The target is a bacterial DNA-binding protein.

Target sequence: MNKLRVVIDTNILVSSILIQSSLPDIAFKAARKNGIILLSDVTSQELQEVLTRSKFDQYISLDIRYQFLTKIKLESEQIFISELIKECRDPKDNKFLEVAVNGNATYIITGDKDLLELHPFRGISILTPRQFLELIGEAQP

Starting nanobody sequence: QVQLQESGGGLVQAGGSLRLSCAASGSISNIEQSTWYRQAPGKQREWVATMFADGQLQYASSVEGRFTLSRDNAKNTVYLQMNSLKPEDTAVYYCNLVEGIPQYWGQGTQVTVSS

In silico complex, binder last:
Amino acid sequence: MNKLRVVIDTNILVSSILIQSSLPDIAFKAARKNGIILLSDVTSQELQEVLTRSKFDQYISLDIRYQFLTKIKLESEQIFISELIKECRDPKDNKFLEVAVNGNATYIITGDKDLLELHPFRGISILTPRQFLELIGEAQP
Amino acid sequence: QVQLQESGGGLVQAGGSLRLSCAASGSISNIEQSTWYRQAPGKQREWVATMFADGQLQYASSVEGRFTLSRDNAKNTVYLQMNSLKPEDTAVYYCNLVEGIPQYWGQGTQVTVSS
């Protein structure tokens, strides 16, 4: 029995740190508990760039955001991207498909409609946080 | 414990057909996805085809129209019918089953297509 291999959209990770016990946060924690989160250099860089923006200073200290970044990079599997993907209407979203394909992901967790509309993609399920939690049997009452 | 057994591989001439089977032993419930992958020597593993719980089917463009997925629930078996085989289809074919959190892999079956 193998653990889950999960790609998580940058906005879901940002939402998880901003709002404790939100659906994004619960989904993120469930993915960590039951499997491994996959990152590429590009998705790691995006997460760092987004989370270090000064607009978040009023919500969460920069120290806590760096602690989160350090922890997620340490606990995630880093995926080398050899096959590029050009399927999304917004090309910047293709990076999540690339991580998933090159990393043999089972799930992508996202709120992005452009990504969700591609579900299913090459045997990869593209789900909202709620759909993911329901599918793995960890849905909130 | 679930174990997967692939079978049906072998040597076949170009233009020929093979049917691969993926039989699951043990108790399986709530299969969300049944997927075939293939890996040629020196190449990355390639997605071939997936069947979802609702019966939805997806195929890689390289095999669409030539390969067909099906399922026999009574035998707890998933099939990959491969028609009009090409030398480029030569690979070890792997079956993968996903039950939400747990997933299972077979050991693979060799398919060799001679010119």
């Amino acid at each position: 029995m193998n653990k889950l291999r999960v790609v998580i959209d940058t906005n879901i990770l940002v939402s998880s740190i901003l709002i404790q016990s939100s659906l994004p946060d619960i989904a993120f924690k469930a993915a960590r508990k039951n499997g491994i989160i996959l990152l590429s250099d590009v998705t790691s860089q995006e997460l760092q760039e987004v989370l270090t923006r000064s607009k978040f200073d009023q919500y969460i200290s920069l120290d806590i955001r760096y602690q989160f970044l350090t922890k997620i990079k340490l606990e995630s599997e880093q995926i080398f991207i050899s096959e590029l993907i050009k399927e999304c209407r917004d090309p910047k979203d293709n990076k999540f498909l690339e991580v998933a394909v090159n990393g043999n992901a089972t799930y992508i967790i996202t709120g992005d409609k452009d990504l969700l509309e591609l579900h299913p993609f090459r045997g990869i399920s593209i789900l909202t946080p709620r759909q993911f939690l329901e599918l793995i049997g960890e849905a909130q009452p | 414990q679930v174990q997967l057994q692939e079978s049906g591989g072998g040597l076949v001439q170009a233009g020929g057909s093979l049917r691969l089977s993926c039989a699951a032993s043990g108790s399986i419930s709530n299969i969300e996805q049944s997927t075939w992958y293939r890996q040629a020597p020196g190449k990355q593993r390639e997605w071939v085809a997936t069947m979802f719980a609702d019966g939805q089917l997806q195929y890689a463009s390289s095999v669409e129209g030539r390969f067909t997925l099906s399922r026999d629930n009574a035998k707890n078996t998933v099939y990959l019918q491969m028609n009009s085989l090409k030398p480029e289809d030569t690979a070890v074919y792997y079956c993968n089953l996903v039950e939400g959190i747990p997933q299972y892999w077979g050991q693979g079956t060799q398919v060799t297509v001679s010119s």

Every structure and binding outcome here is a computed prediction, not a measurement.

## Step 1: Positions 101 and 103

We begin in the binder's CDR3, with tryptophan in place of Ile101 and leucine in place of Gln103. This variant's predicted binding is weaker than that of the starting design, our baseline.

Ile101 rests against the target's Leu4, Asn34 and Ile136, while Gln103 hydrogen-bonds to the target backbone at Asn2 and Lys3. Leucine cannot make side-chain hydrogen bonds, but the variant has no reliable pose, so the cause is uncertain. We keep neither substitution.

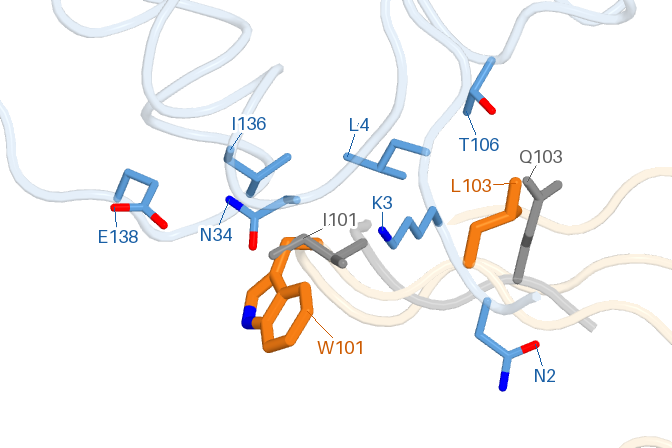
Trp101 and Leu103 (orange) replace the old side chains (gray), with target residues including Asn2, Leu4 and Ile136 in blue. In every panel, a dashed line is a polar contact in that particular model; a bond that most other predictions lack is treated as absent in the text.

## Step 2: Positions 52 and 58

In CDR2, tyrosine in place of Phe52 with asparagine in place of Gln58 is predicted to weaken binding.

Phe52 lies against target Pro120 and Gly123, and Gln58 hydrogen-bonds to the Pro120 backbone. An added hydroxyl or a shorter amide might spoil that fit, though the variant cannot be placed confidently. The baseline stands.

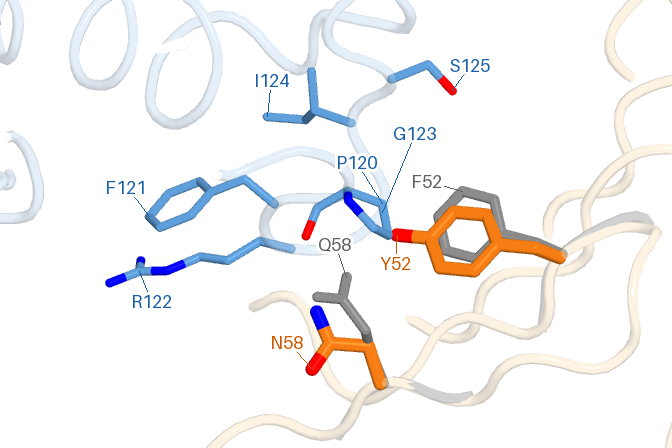
Tyr52 and Asn58, overlaid on the earlier pose, with target Pro120 through Ser125.

## Step 3: Positions 52 and 104

Next come histidine in place of Phe52 and, in CDR3, phenylalanine in place of Tyr104. Predicted binding afterward: reduced.

Tyr104 only grazes target Met1, so suspicion falls on histidine, whose smaller, more polar ring may cover target Pro120 less well. No dependable pose confirms this, and we drop both.

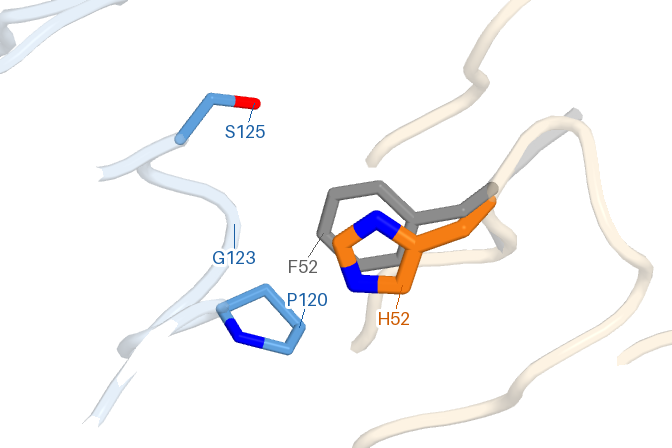
His52, overlaid on the earlier pose, with target Pro120, Gly123 and Ser125.

## Step 4: Positions 32, 33 and 101

With asparagine in place of Glu32, lysine in place of Gln33 and tryptophan in place of Ile101, the modelled complex is weaker.

In CDR1, Glu32 touches target Leu135, and Gln33 hydrogen-bonds to target Ser125 and the Gly123 backbone. An amide both donates and accepts hydrogen bonds, whereas lysine only donates. That may matter, but the new contacts are unresolved. Nothing carries forward.

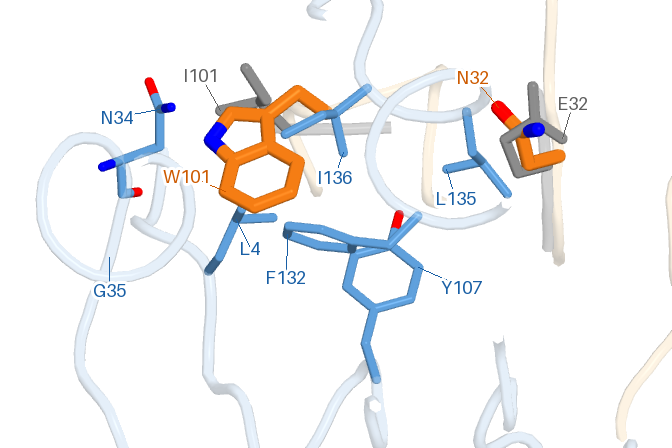
Trp101 and Asn32, overlaid on the earlier pose, with target Leu4, Leu135 and Ile136.

## Step 5: Positions 58 and 102

Now consider glutamate in place of Gln58 and asparagine in place of Pro102. This variant is expected to bind more weakly than the baseline.

The original residues contact target Pro120 and Met1, respectively. Removing proline could loosen CDR3, but we have no trustworthy pose and cannot separate the two effects. Both are set aside.

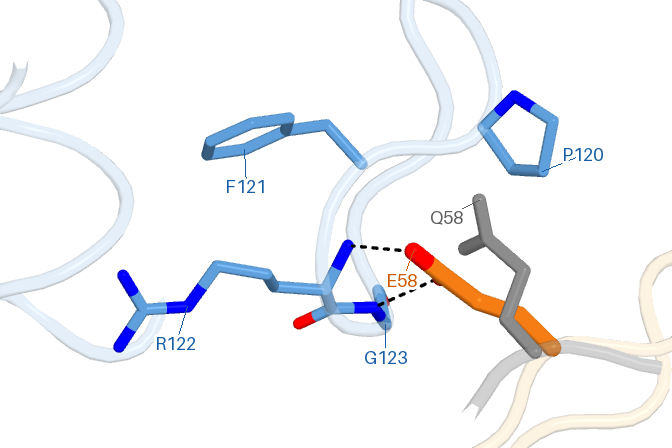
Glutamate in place of Gln58, with target Pro120 through Gly123.

## Step 6: Positions 50, 52 and 100

Together, glutamine in place of Thr50, methionine in place of Phe52 and phenylalanine in place of Gly100 weaken computed binding.

Thr50 and Phe52 both meet target Gly123, and the Gly100 backbone hydrogen-bonds to target Tyr107. Added bulk or the lost ring at 52 could be responsible, though the variant's position is unclear. We keep the baseline.

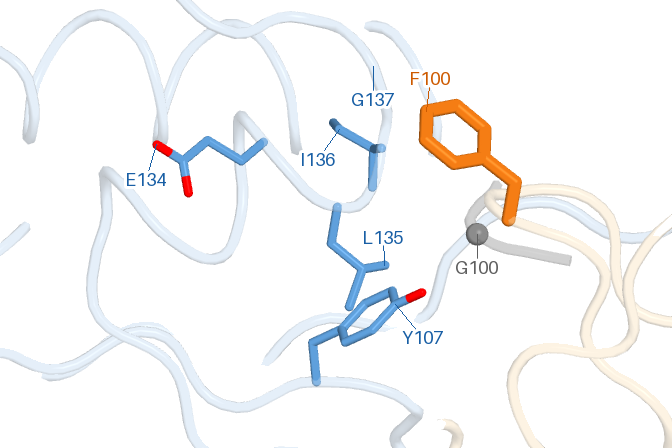
Phe100, overlaid on the earlier pose, with target Tyr107 and Glu134 through Gly137.

## Step 7: Positions 52 and 101

Here we have tyrosine in place of Phe52 and valine in place of Ile101. Expected binding after this pair: reduced.

Both are conservative, adding a hydroxyl to the ring beside target Pro120 and removing a carbon beside target Leu4. Even so, no convincing pose emerges to explain the loss, and neither stays.

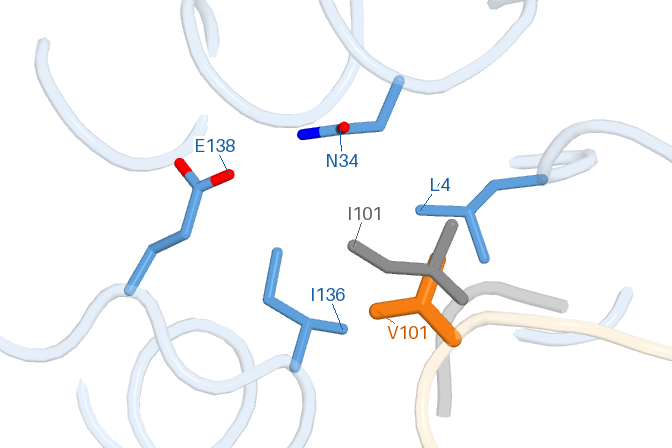
Val101, overlaid on the earlier pose, with target Leu4, Asn34 and Ile136.

## Step 8: Positions 102 and 104

When serine in place of Pro102 and tryptophan in place of Tyr104 are introduced, the predicted complex is weaker.

Both original residues sit by target Met1, the tyrosine only just touching. With the new arrangement uncertain, these sparse contacts explain little. The starting design remains our baseline.

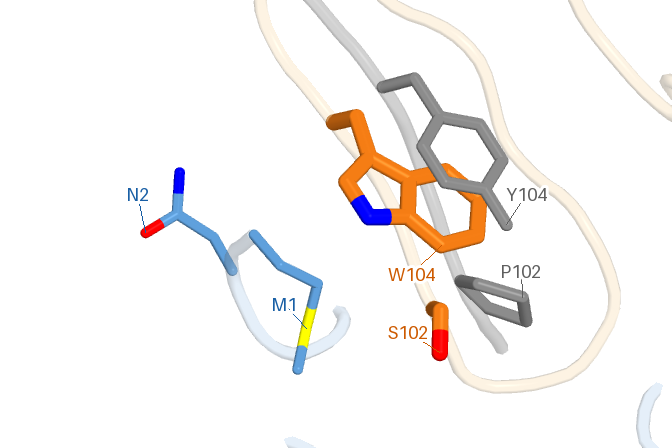
Ser102 and Trp104, with target Met1 and Asn2.

## Step 9: Positions 32 and 100

This variant carries asparagine in place of Glu32 and arginine in place of Gly100, and its predicted binding is stronger than the baseline's.

Asn32 keeps the contact with target Leu135 and adds a hydrogen bond to its backbone, plausibly because an amide can donate where glutamate cannot. Arg100 trades glycine's bond to target Tyr107 for packing against Ile136, which the binder's Ile101 stops touching. Either substitution could supply the gain, and both enter the baseline.

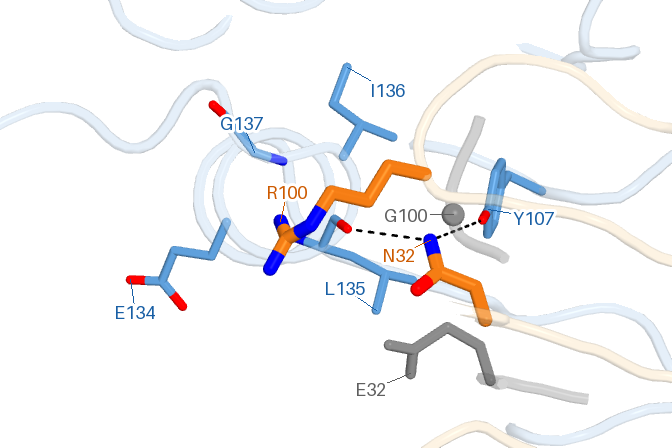
Arg100 and Asn32, with target Tyr107, Leu135 and Ile136.

## Step 10: Positions 33 and 101

Lysine in place of Gln33, with tryptophan in place of Ile101, greatly weakens modelled binding.

In the baseline, Ile101 touches only target Asn34, while Gln33 still bonds to target Gly123 and Ser125. Losing those bonds is a plausible cause, as in step 4, but there is no reliable pose to check. We discard both.

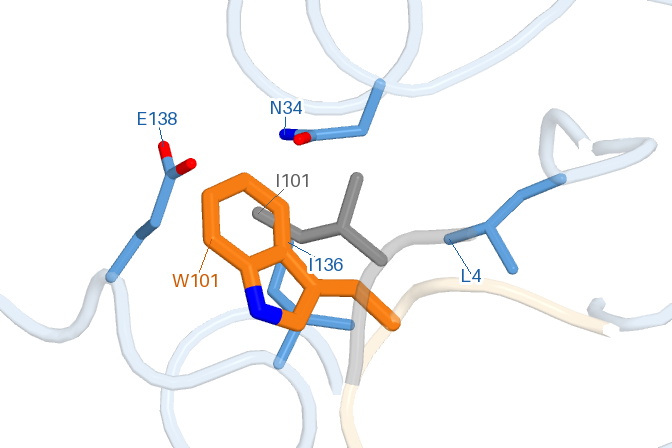
Tryptophan in place of Ile101, with target Leu4, Asn34 and Ile136.

## Step 11: Positions 52, 101 and 104

Take leucine in place of Phe52, valine in place of Ile101 and phenylalanine in place of Tyr104. Computed binding after all three: reduced.

Each side chain shrinks, and leucine offers no flat face to target Pro120 and Gly123. Poorer packing is only an inference, since the variant's placement is doubtful. The baseline holds.

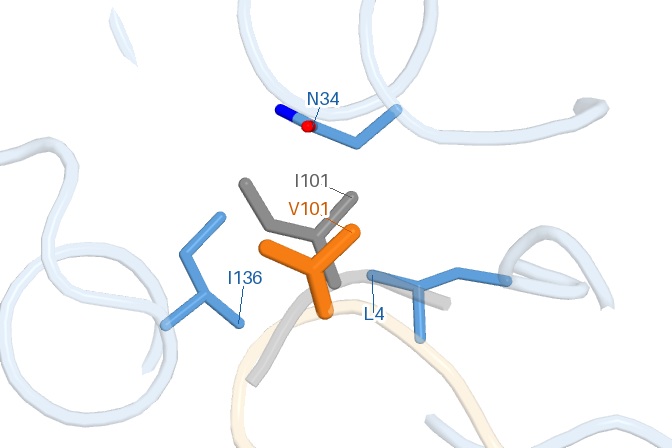
Valine in place of Ile101, with target Leu4, Asn34 and Ile136.

## Step 12: Positions 101 to 103

With tryptophan in place of Ile101, arginine in place of Pro102 and leucine in place of Gln103, the predicted complex is far tighter.

Where isoleucine reaches only target Asn34, Trp101 also meets Leu4, Ala30, Ala31, Gly35, Phe132 and Ile136, a largely nonpolar pocket suited to a broad ring. It hydrogen-bonds to target Glu138 and pairs backbone to backbone with Leu4.

Arg102 stays against target Met1. Leu103 loses the bond to target Lys3 but keeps the backbone pairing with Asn2. Elsewhere, binder Phe52 gains target Ile124 and Ser125, binder Ala53 gains target Leu135, and binder Val98 leaves target Thr106.

Recall that Trp101 and Leu103 fare worse in step 1, without Asn32, Arg100 or Arg102, so their value appears to depend on their surroundings. All three substitutions carry forward.

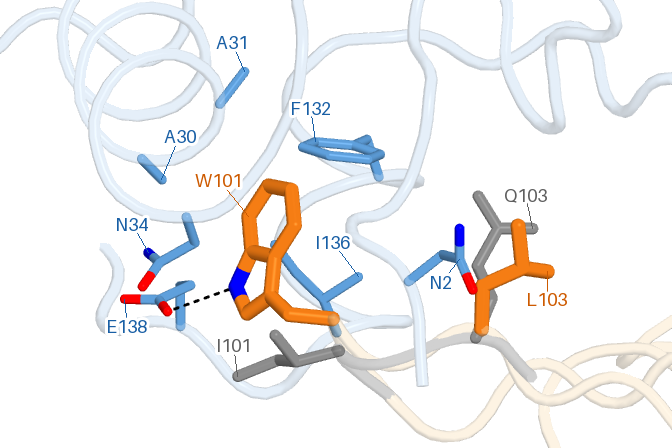
Trp101 and Leu103, with target Asn2, Ala30, Ala31, Phe132 and Ile136.

## Step 13: Positions 58 and 102

Our next variant has glutamate in place of Gln58 and methionine in place of Arg102. Its computed binding is stronger than the baseline's.

By now Gln58 touches target Pro120 and Phe121 and bonds to the backbone of Pro120, Arg122 and Gly123. Glu58 retains all but the Pro120 bond and also lies against Arg122, whose positive charge may suit it. Position 102 shifts from target Met1 to Asn2. Glu58 also appears in the losing pair of step 5, so we cannot credit it alone. We keep both.

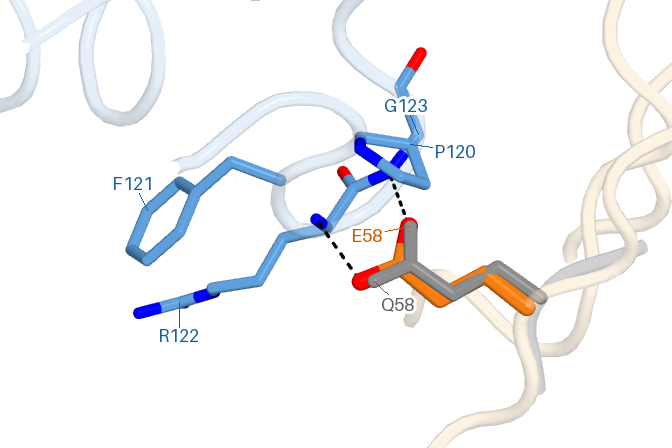
Glutamate in place of Gln58, with target Pro120, Phe121, Arg122 and Gly123.

## Step 14: Positions 33, 52 and 58

Glycine in place of Gln33, serine in place of Phe52 and proline in place of Glu58 are predicted to weaken binding sharply.

The original trio grips the target from His119 to Ser125. Removing two hydrogen-bonding side chains and an aromatic ring probably undoes that grip, and no credible pose remains. None is retained.

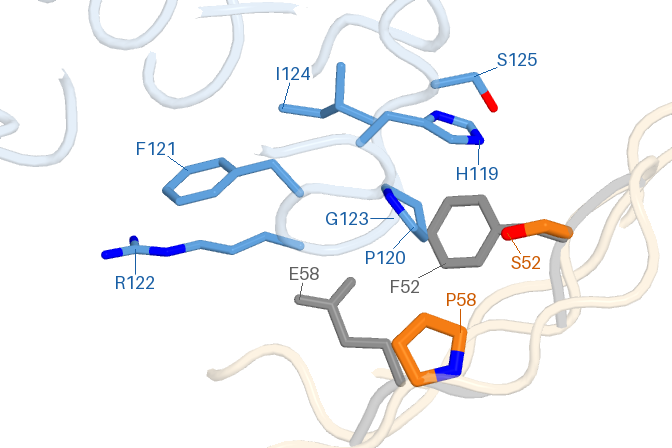
Ser52 and Pro58, with target His119 through Ser125.

## Step 15: Positions 50 and 101

Now we have isoleucine in place of Thr50 and methionine in place of Trp101. Predicted binding afterward: greatly reduced.

Flexible methionine probably cannot fill the target pocket around Leu4 and Phe132 as tryptophan does, and isoleucine may crowd target Gly123. Without a secure pose, both ideas remain guesses. The baseline stays.

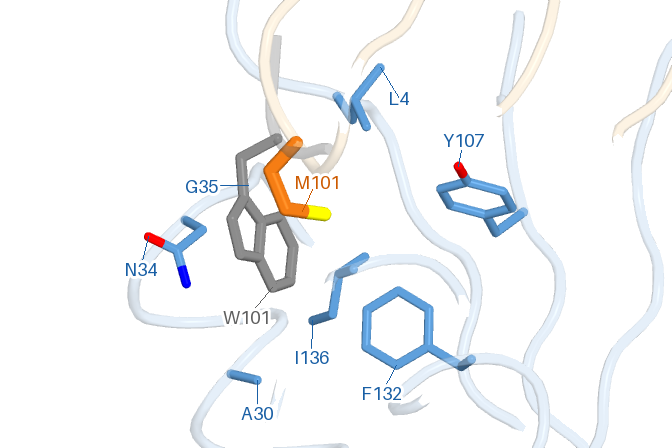
Methionine in place of Trp101, with target Leu4, Ala30, Phe132 and Ile136.

## What this target wants

The best design comes from step 13 and is predicted to bind far better than the start. It carries Asn32, Glu58, Arg100, Trp101, Met102 and Leu103.

Final sequence: QVQLQESGGGLVQAGGSLRLSCAASGSISNINQSTWYRQAPGKQREWVATMFADGQLEYASSVEGRFTLSRDNAKNTVYLQMNSLKPEDTAVYYCNLVERWMLYWGQGTQVTVSS

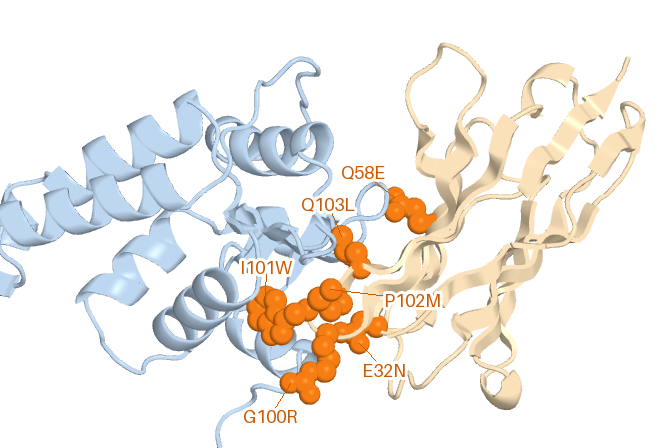
The final complex, with the target pale blue, the binder pale orange and the substituted side chains as orange spheres.

The predictions favor a binder that holds three patches. First, they favor a large aromatic at 101, in the pocket lined by target Leu4, Ala30, Ala31, Phe132 and Ile136. Alongside it, nonpolar residues at 102 and 103 lie along the target's N-terminus, with backbone pairing from 101 and 103.

Second, along target residues 119 to 125, they favor phenylalanine at 52, a hydrogen-bonding glutamine at 33, a small threonine at 50 and, in this final setting, glutamate at 58.

Third, they favor hydrogen-bond donors at 32 and 100, which in the final model reach the backbone of target Leu135 and Ile136.

They disfavor replacing Phe52 or Gln33, or shrinking Trp101 once it is seated. Every step combines substitutions, though, so these preferences are inferred, and a residue that loses in one combination may still belong in another.